# Fitting a nanobody to ribosomal protein L7

This site on 50S ribosomal protein L7, from the Terrabacteria group, posed a problem of mixed chemistry. A helix offered small, nonpolar alanines flanked by charged side chains, while the neighboring strands and loops exposed backbone groups and charges of both signs. A binder had to cover the greasy patches without leaving polar groups stranded.

The target sequence: MSKHVPERMCVACRRRRPKGELLRLLLTTAGVEIDPTGKKPGRGAYVCKDSPECWEEKKLRRFAKGQAKALSEALRAFFA

The starting nanobody: EVQLVESGGGLVQAGGSLRLSCVASGIGASLDLMAWYRQPPGNERDWVATIVRDRTFEADSVKGRFTVSRDNAKNTLYLQMNSLEPEDTATYYCWDIRESIWGQGTLVTVSS

This is the structural model for those sequences.
């Protein structure tokens, strides 16, 4: 890597990590979408790729609200 | 490349039912991580339901009325919509979570 790697904060654990260690979540009014390419337009948030504790429903509830359980299970399946 | 095609939308009276289909095709197509979203006229896209392997999750506004299922042999995801209300009027999209691919949408209009 010859260039500075930007950092972002994980919404679950609040640690700052290199962007490549995080999965982008696209924020919408009614929910959260997994954005694995990181290229979709819109407001993004980030979650750790390597930390299952960051995929717990209760840590996702503020951002995903009623979708939190579905998002938690989707993240576990996505990274399995 | 994965492609998704929704169908089954149309005009229905309140209290009625519709079943939407989302056919997945292409290399890498899978129904293991899928979702349904909808976009009411003039509004942002809303989450409707998600399927993760053998488990399904529905938004509170549709729980008990909408059911997600799939037929892996046909590579088709379904959304069964019962007890439709005018507030369910929207363009409905299926979403492949792994491939980050949307379908083109199918319009559902619920009249009173």
């Amino acid at each position: 890597m010859s260039k500075h790697v930007p950092e972002r904060m994980c919404v679950a654990c609040r640690r700052r990590r290199p962007k490549g260690e995080l999965l982008r979540l696209l924020l919408t009014t009614a929910g959260v979408e997994i954005d694995p390419t990181g290229k979709k337009p819109g407001r993004g948030a980030y979650v750790c790729k390597d930390s299952p504790e960051c995929w717990e429903e209760k840590k996702l509830r503020r951002f995903a609200k009623g979708q939190a359980k579905a998002l938690s299970e989707a993240l576990r399946a996505f990274f399995a | 490349e994965v492609q998704l095609v929704e169908s089954g939308g149309g005009l229905v009276q309140a209290g009625g039912s519709l079943r939407l289909s989302c056919v997945a095709s292409g290399i890498g197509a899978s129904l293991d991580l899928m979702a349904w979203y909808r976009q009411p006229p003039g509004n942002e896209r809303d989450w409707v339901a998600t399927i993760v392997r053998d488990r399904t999750f529905e938004a509170d506004s549709v729980k008990g009325r909408f059911t997600v299922s799939r037929d892996n042999a046909k590579n088709t995801l379904y959304l069964q919509m019962n007890s439709l209300e005018p507030e369910d009027t929207a363009t409905y999209y299926c979403w492949d979570i792994r491939e980050s691919i949307w379908g083109q949408g199918t319009l559902v209009t619920v009249s009173s």

Numbering runs sequentially along each chain and follows no antibody scheme. A script chose the replacements, building each candidate on the running best. All structures and binding effects here were computed, and only experiments could confirm them.

## R55M/I97Q

The binder's Arg55, in CDR2, formed a salt bridge with target Glu73 but lay near the like-charged Lys69. Its Ile97, in CDR3, rested against target Ile34. In the R55M/I97Q variant, predicted recognition of the target was poorer. No reliable pose emerged, and the effects of the two replacements could not be separated.

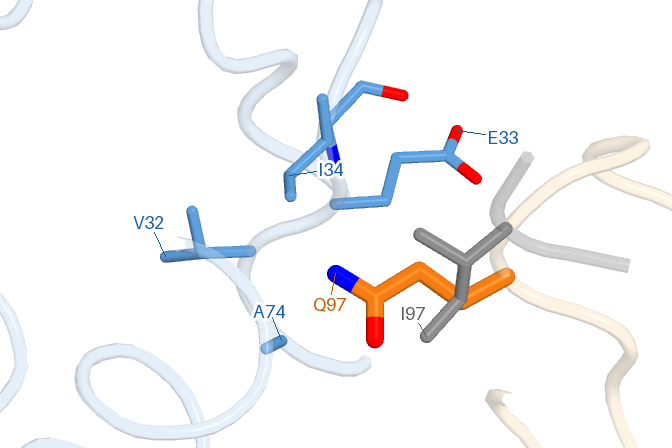
I97Q near target Val32, Glu33, Ile34 and Ala74, with the old side chain gray, the new one orange and target residues blue. These views use one predicted model apiece and draw its polar contacts as dashes; a bond that most other predictions lack is treated as absent in the text.

## R53V/R55F

This candidate replaced the CDR2 arginines that met Ala77 and Glu73 on the target helix. Under R53V/R55F, computed affinity fell sharply. The new side chains could not be placed with confidence, but branched valine and rigid phenylalanine may have lacked arginine's flexible reach.

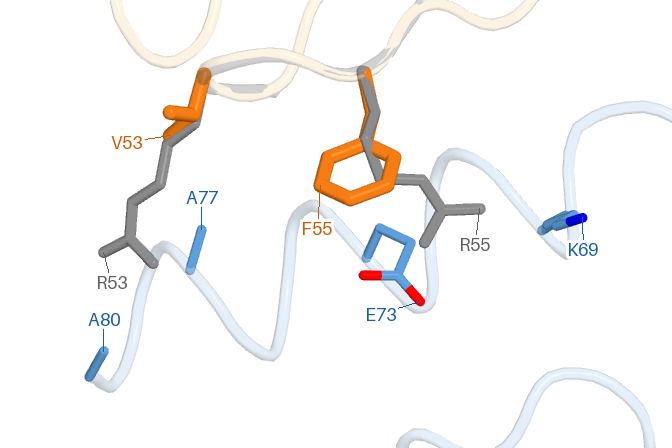
R53V/R55F overlaid on the earlier pose, near target Lys69, Glu73 and Ala77.

## R98K/S100D

In CDR3, Arg98 hydrogen-bonded to the backbone of target Ala77, while Ser100 touched target Pro36 and bonded through its own backbone to Lys40. Between R98K/S100D and the running best, predicted binding heavily favored the running best. The bound arrangement was uncertain. Lysine kept the charge but not arginine's hydrogen-bonding geometry, one possible cause alongside the added acid.

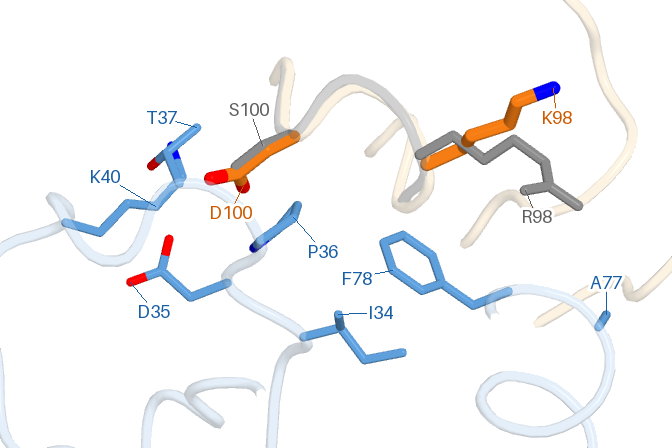
R98K/S100D overlaid on the earlier pose, near target Asp35, Pro36, Lys40 and Ala77.

## F57S/W95R

Phe57 of CDR2 lay across target Lys69, Ala70 and Glu73, whereas Trp95 of CDR3 only grazed target Glu33 and Ile34. When modeled, F57S/W95R appeared to impair binding severely, leaving no dependable pose. Serine probably covered less of the helix, and arginine may have been unwelcome near target Lys40.

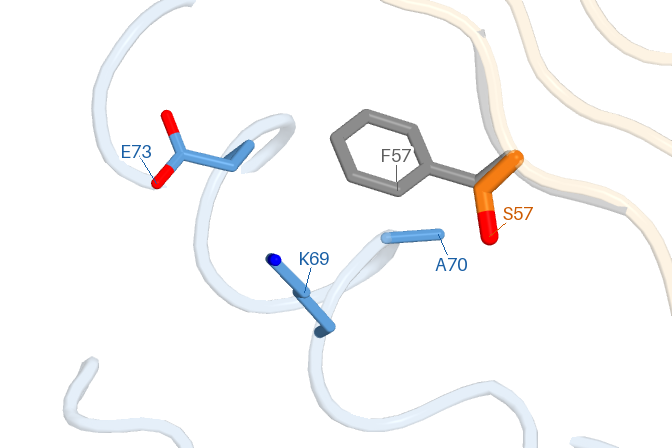
F57S overlaid on the earlier pose, beside target Lys69, Ala70 and Glu73.

## F57V/S100T

Here the binder's Phe57, on the target helix, and Ser100, beside target Pro36, both became branched residues. Recognition was predicted to be much poorer in the F57V/S100T variant. Its contacts could not be assigned, though losing the broad aromatic face was a plausible contributor.

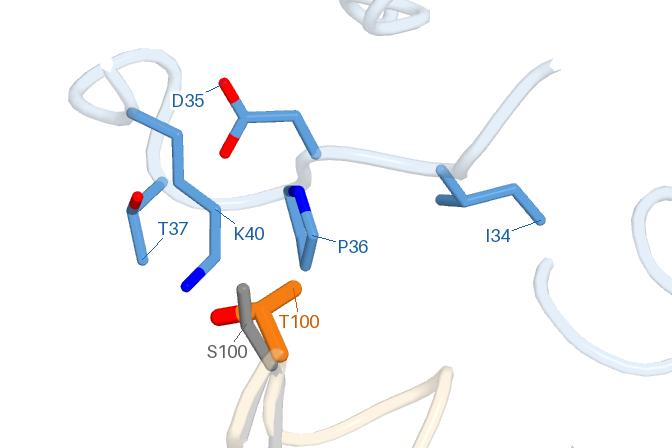
S100T overlaid on the earlier pose, near target Asp35, Pro36 and Lys40.

## R53G

This replacement removed the CDR2 side chain that leaned on target Ala77. Under R53G, expected affinity dropped steeply, and no convincing complex was found. Glycine may have both sacrificed that packing and loosened the loop, since it allows far more backbone motion than other residues.

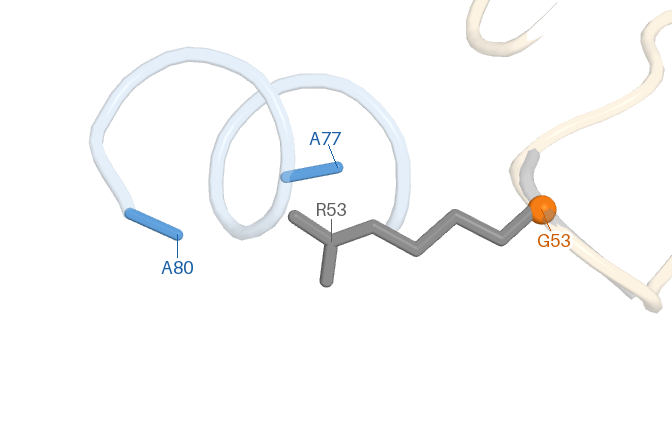
R53G overlaid on the earlier pose, near target Ala77 and Ala80.

## R53K/R98G

Both of these binder arginines met target Ala77, Arg53 by packing and Arg98 by a hydrogen bond to its backbone. Against R53K/R98G, the running best held a large advantage in computed binding. The pose was unresolved. Glycine had no side chain to supply that bond, although the lysine could also have contributed.

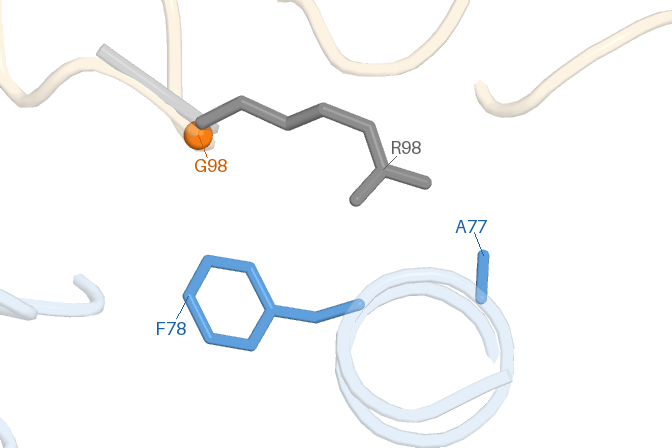
R98G overlaid on the earlier pose, beside target Ala77 and Phe78.

## S100R

The binder's small Ser100, next to target Pro36 and Lys40, became a long, positive residue. In the model, S100R appeared to weaken binding greatly. No trustworthy geometry resulted, but crowding of the target loop or repulsion from its Lys40 would fit the loss.

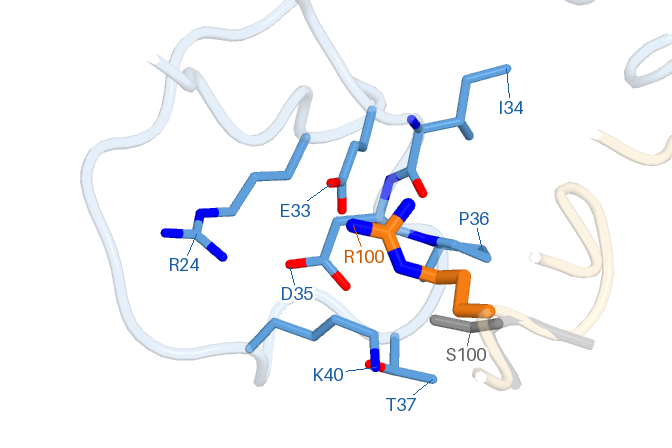
S100R overlaid on the earlier pose, near target Arg24, Asp35, Pro36 and Lys40.

## I97Y/S100G

This candidate enlarged CDR3's Ile97, which touched target Ile34, and trimmed its Ser100, which touched target Pro36. The I97Y/S100G variant showed poorer predicted recognition. Its placement was doubtful. Tyrosine may have been too bulky beside the strand, but the glycine's share was unknown.

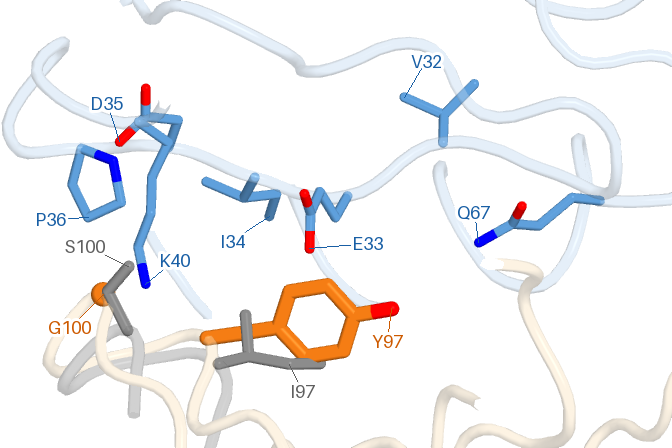
I97Y/S100G near target Glu33, Ile34, Pro36 and Lys40.

## L33P/T50Q/I97F

Leu33 of CDR1 nestled against target Ala74, Ala77 and Phe78, while the binder's Thr50 and Ile97 met target Ala70 and Ile34, respectively. Under L33P/T50Q/I97F, modeled affinity moved far downward, with no settled pose. Proline could have distorted the backbone, and either larger side chain could have crowded the interface.

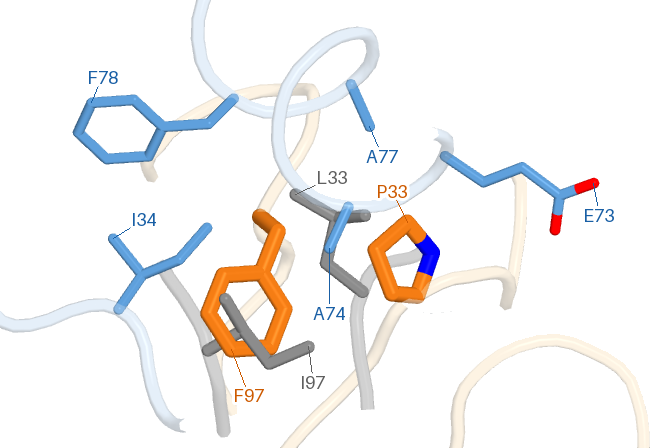
L33P and I97F near target Ile34, Ala74, Ala77 and Phe78.

## W95D/E99R

In CDR3, Trp95 brushed target Glu33 and Ile34, and Glu99 had no lasting contact. Comparing W95D/E99R with the running best gave the predicted advantage to the variant, and both replacements were carried forward.

The new Asp95 formed a salt bridge with target Lys40, despite lying near the target's negative Glu33, while Arg99 only skimmed target Thr37. The binder's Arg98 gained a hydrogen bond to the backbone of target Phe78, and its Ser100 gained one to target Asp35. In the framework, Trp102 shifted from target Glu33 to Lys40, and Tyr37 lost its bond to target Gln67. The charge pairing was an attractive explanation, though neither replacement was tried alone.

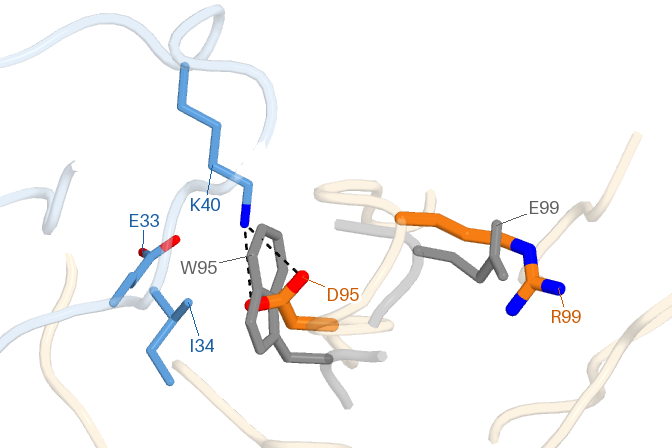
W95D/E99R with target Glu33, Ile34 and Lys40.

## R55M/I97Q/S100G

The binder's Arg55 still paired with target Glu73 near Lys69, and its Ile97 touched target Ile34. Its Ser100 now contacted target Asp35, Pro36 and Thr37. When modeled, R55M/I97Q/S100G appeared to enhance binding, and this candidate became the running best.

Met55 kept the packing against target Glu73 without putting a positive charge near Lys69. Gln97 still touched target Ile34 and added a hydrogen bond to its backbone, while Gly100 made only glancing contacts. Framework Glu44 lost its bonds to target Thr29, and binder Arg98 its packing against target Phe78. Because R55M/I97Q had fared worse earlier, its value probably depended on Gly100, the W95D/E99R background, or both.

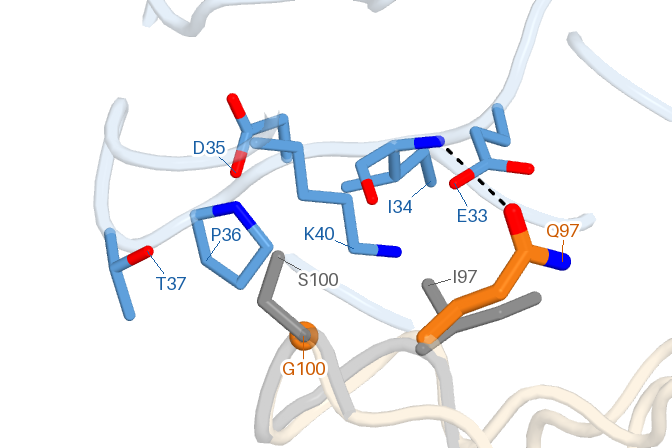
I97Q and S100G near target Ile34, Asp35, Pro36 and Lys40.

## E58Y

Glu58 of CDR2 had no persistent partner on the target. In the E58Y variant, computed recognition was poorer. Tyrosine found no partner either, so the contacts did not explain the result.

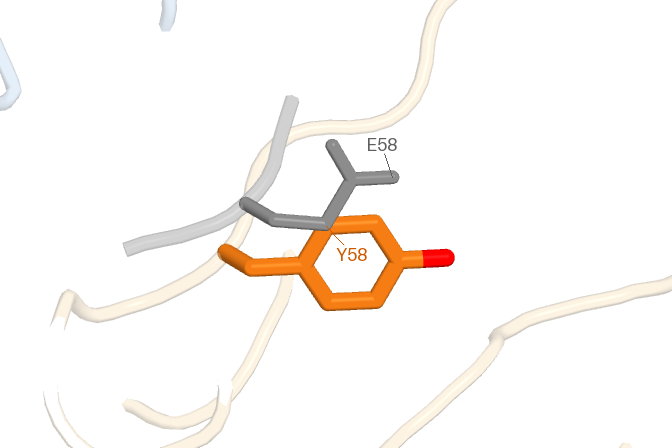
E58Y, with no target residue close enough to draw.

## L33R/F57L

The binder's Leu33 sat against target Ala74 and Phe78, and its Phe57 covered target Lys69, Ala70 and Glu73. Under L33R/F57L, predicted affinity plunged. No clear pose remained. Burying a charge in a nonpolar patch was a likely cost, perhaps compounded by losing the ring.

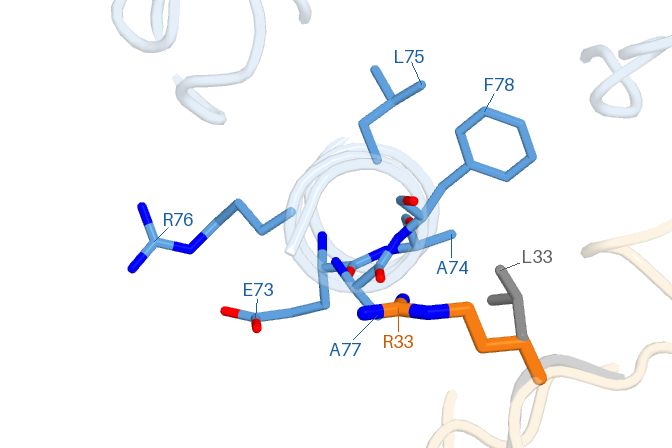
L33R overlaid on the earlier pose, near target Ala74, Ala77 and Phe78.

## R98Y

This candidate changed only CDR3's Arg98, which bonded to the backbone of target Ala77. Against R98Y, predicted binding favored the running best by a wide margin. Tyrosine's contacts were indeterminate. Arginine probably suited this spot because its hydrogen-bond donors and positive charge complemented the exposed carbonyls at the helix end.

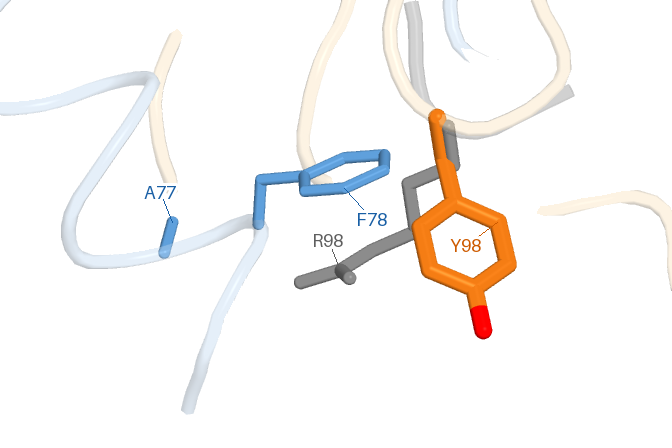
R98Y overlaid on the earlier pose, beside target Ala77 and Phe78.

## L33R/F57L/R98N

The binder's Leu33, Phe57 and Arg98 together engaged the target helix from Lys69 to Phe78. Modeling suggested that L33R/F57L/R98N badly impaired binding, and it yielded no credible complex. Short, neutral asparagine evidently could not rescue the other two replacements.

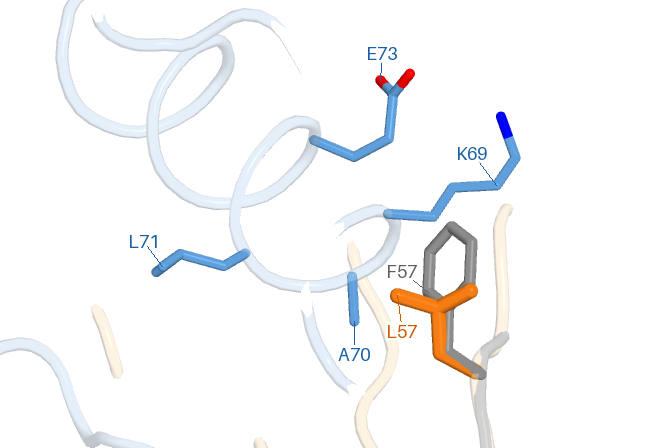
F57L overlaid on the earlier pose, near target Lys69, Ala70 and Glu73.

## L33I

CDR1's Leu33, in contact with target Ala74 and Phe78, was exchanged for its isomer. In the L33I variant, predicted recognition was better, and the replacement was kept. Ile33 held those contacts and also reached target Ala77, while binder Thr50 regained its packing against target Ala70. Branching closer to the backbone probably fitted this shallow surface more snugly.

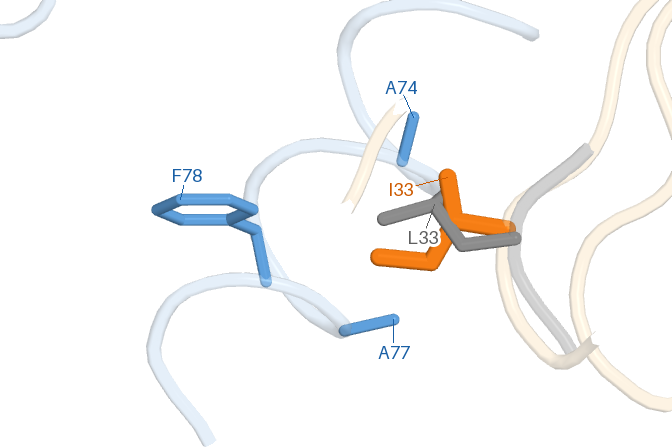
L33I beside target Ala74, Ala77 and Phe78.

## R99F

Arg99 of CDR3 lightly touched target Pro36 and Thr37. Under R99F, expected affinity hardly moved, so the running best kept its arginine. Phenylalanine made the same faint contacts, suggesting that neither side chain contributed much.

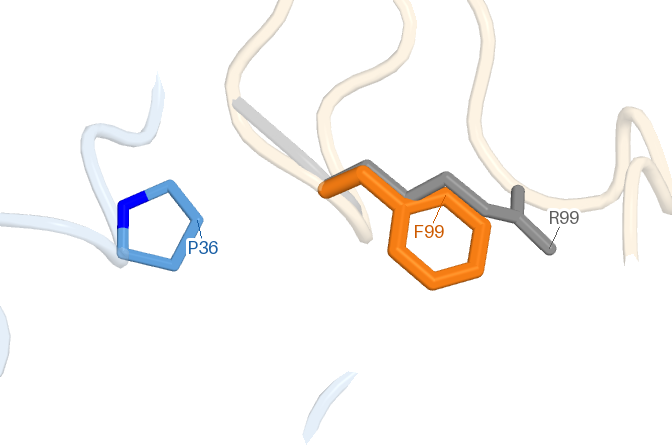
R99F near target Pro36.

## The design with L33I/R55M/W95D/I97Q/E99R/S100G

The best design overall was predicted to bind far better than the starting nanobody, and its interface was modeled with confidence.

Its sequence: EVQLVESGGGLVQAGGSLRLSCVASGIGASLDIMAWYRQPPGNERDWVATIVRDMTFEADSVKGRFTVSRDNAKNTLYLQMNSLEPEDTATYYCDDQRRGIWGQGTLVTVSS

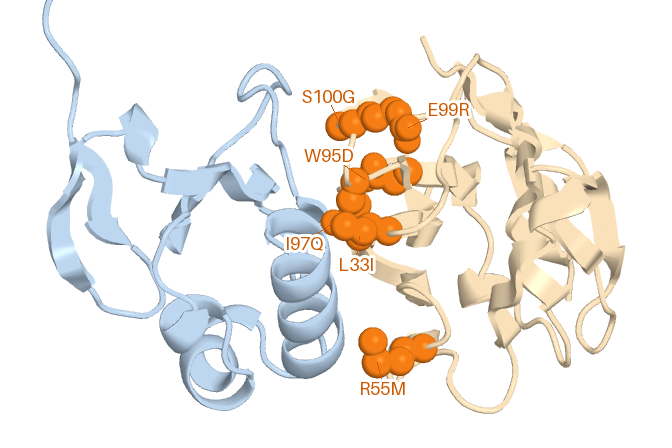
The whole final complex, with the target pale blue, the binder pale orange and side chains that differ from the start as orange spheres.

## What this target wants from a binder

Along the target helix, the predictions favored close nonpolar packing: binder Ile33 against Ala74, Ala77 and Phe78, supported by the binder's Thr50, Val52, Met55 and Phe57. They also favored arginine at binder position 98, bonding to the backbone at the helix end.

Along the strands and loops, they favored a combination of binder Asp95 paired with target Lys40, Gln97 bonded to the backbone of target Ile34, and glycine at position 100. Met55, Gln97 and Gly100 succeeded only as a group, after W95D/E99R. The framework carried part of the final interface too, with Tyr37, Arg45, Asp46, Trp47 and Trp102 all in contact, including a salt bridge from Arg45 to target Glu33.

The predictions argued against glycine at binder position 53, tyrosine at 58 or 98, and arginine at 100, each tested alone. Proline or arginine at 33, aromatic rings at 97 and smaller residues at 57 also looked best avoided, although that evidence came only from combined replacements.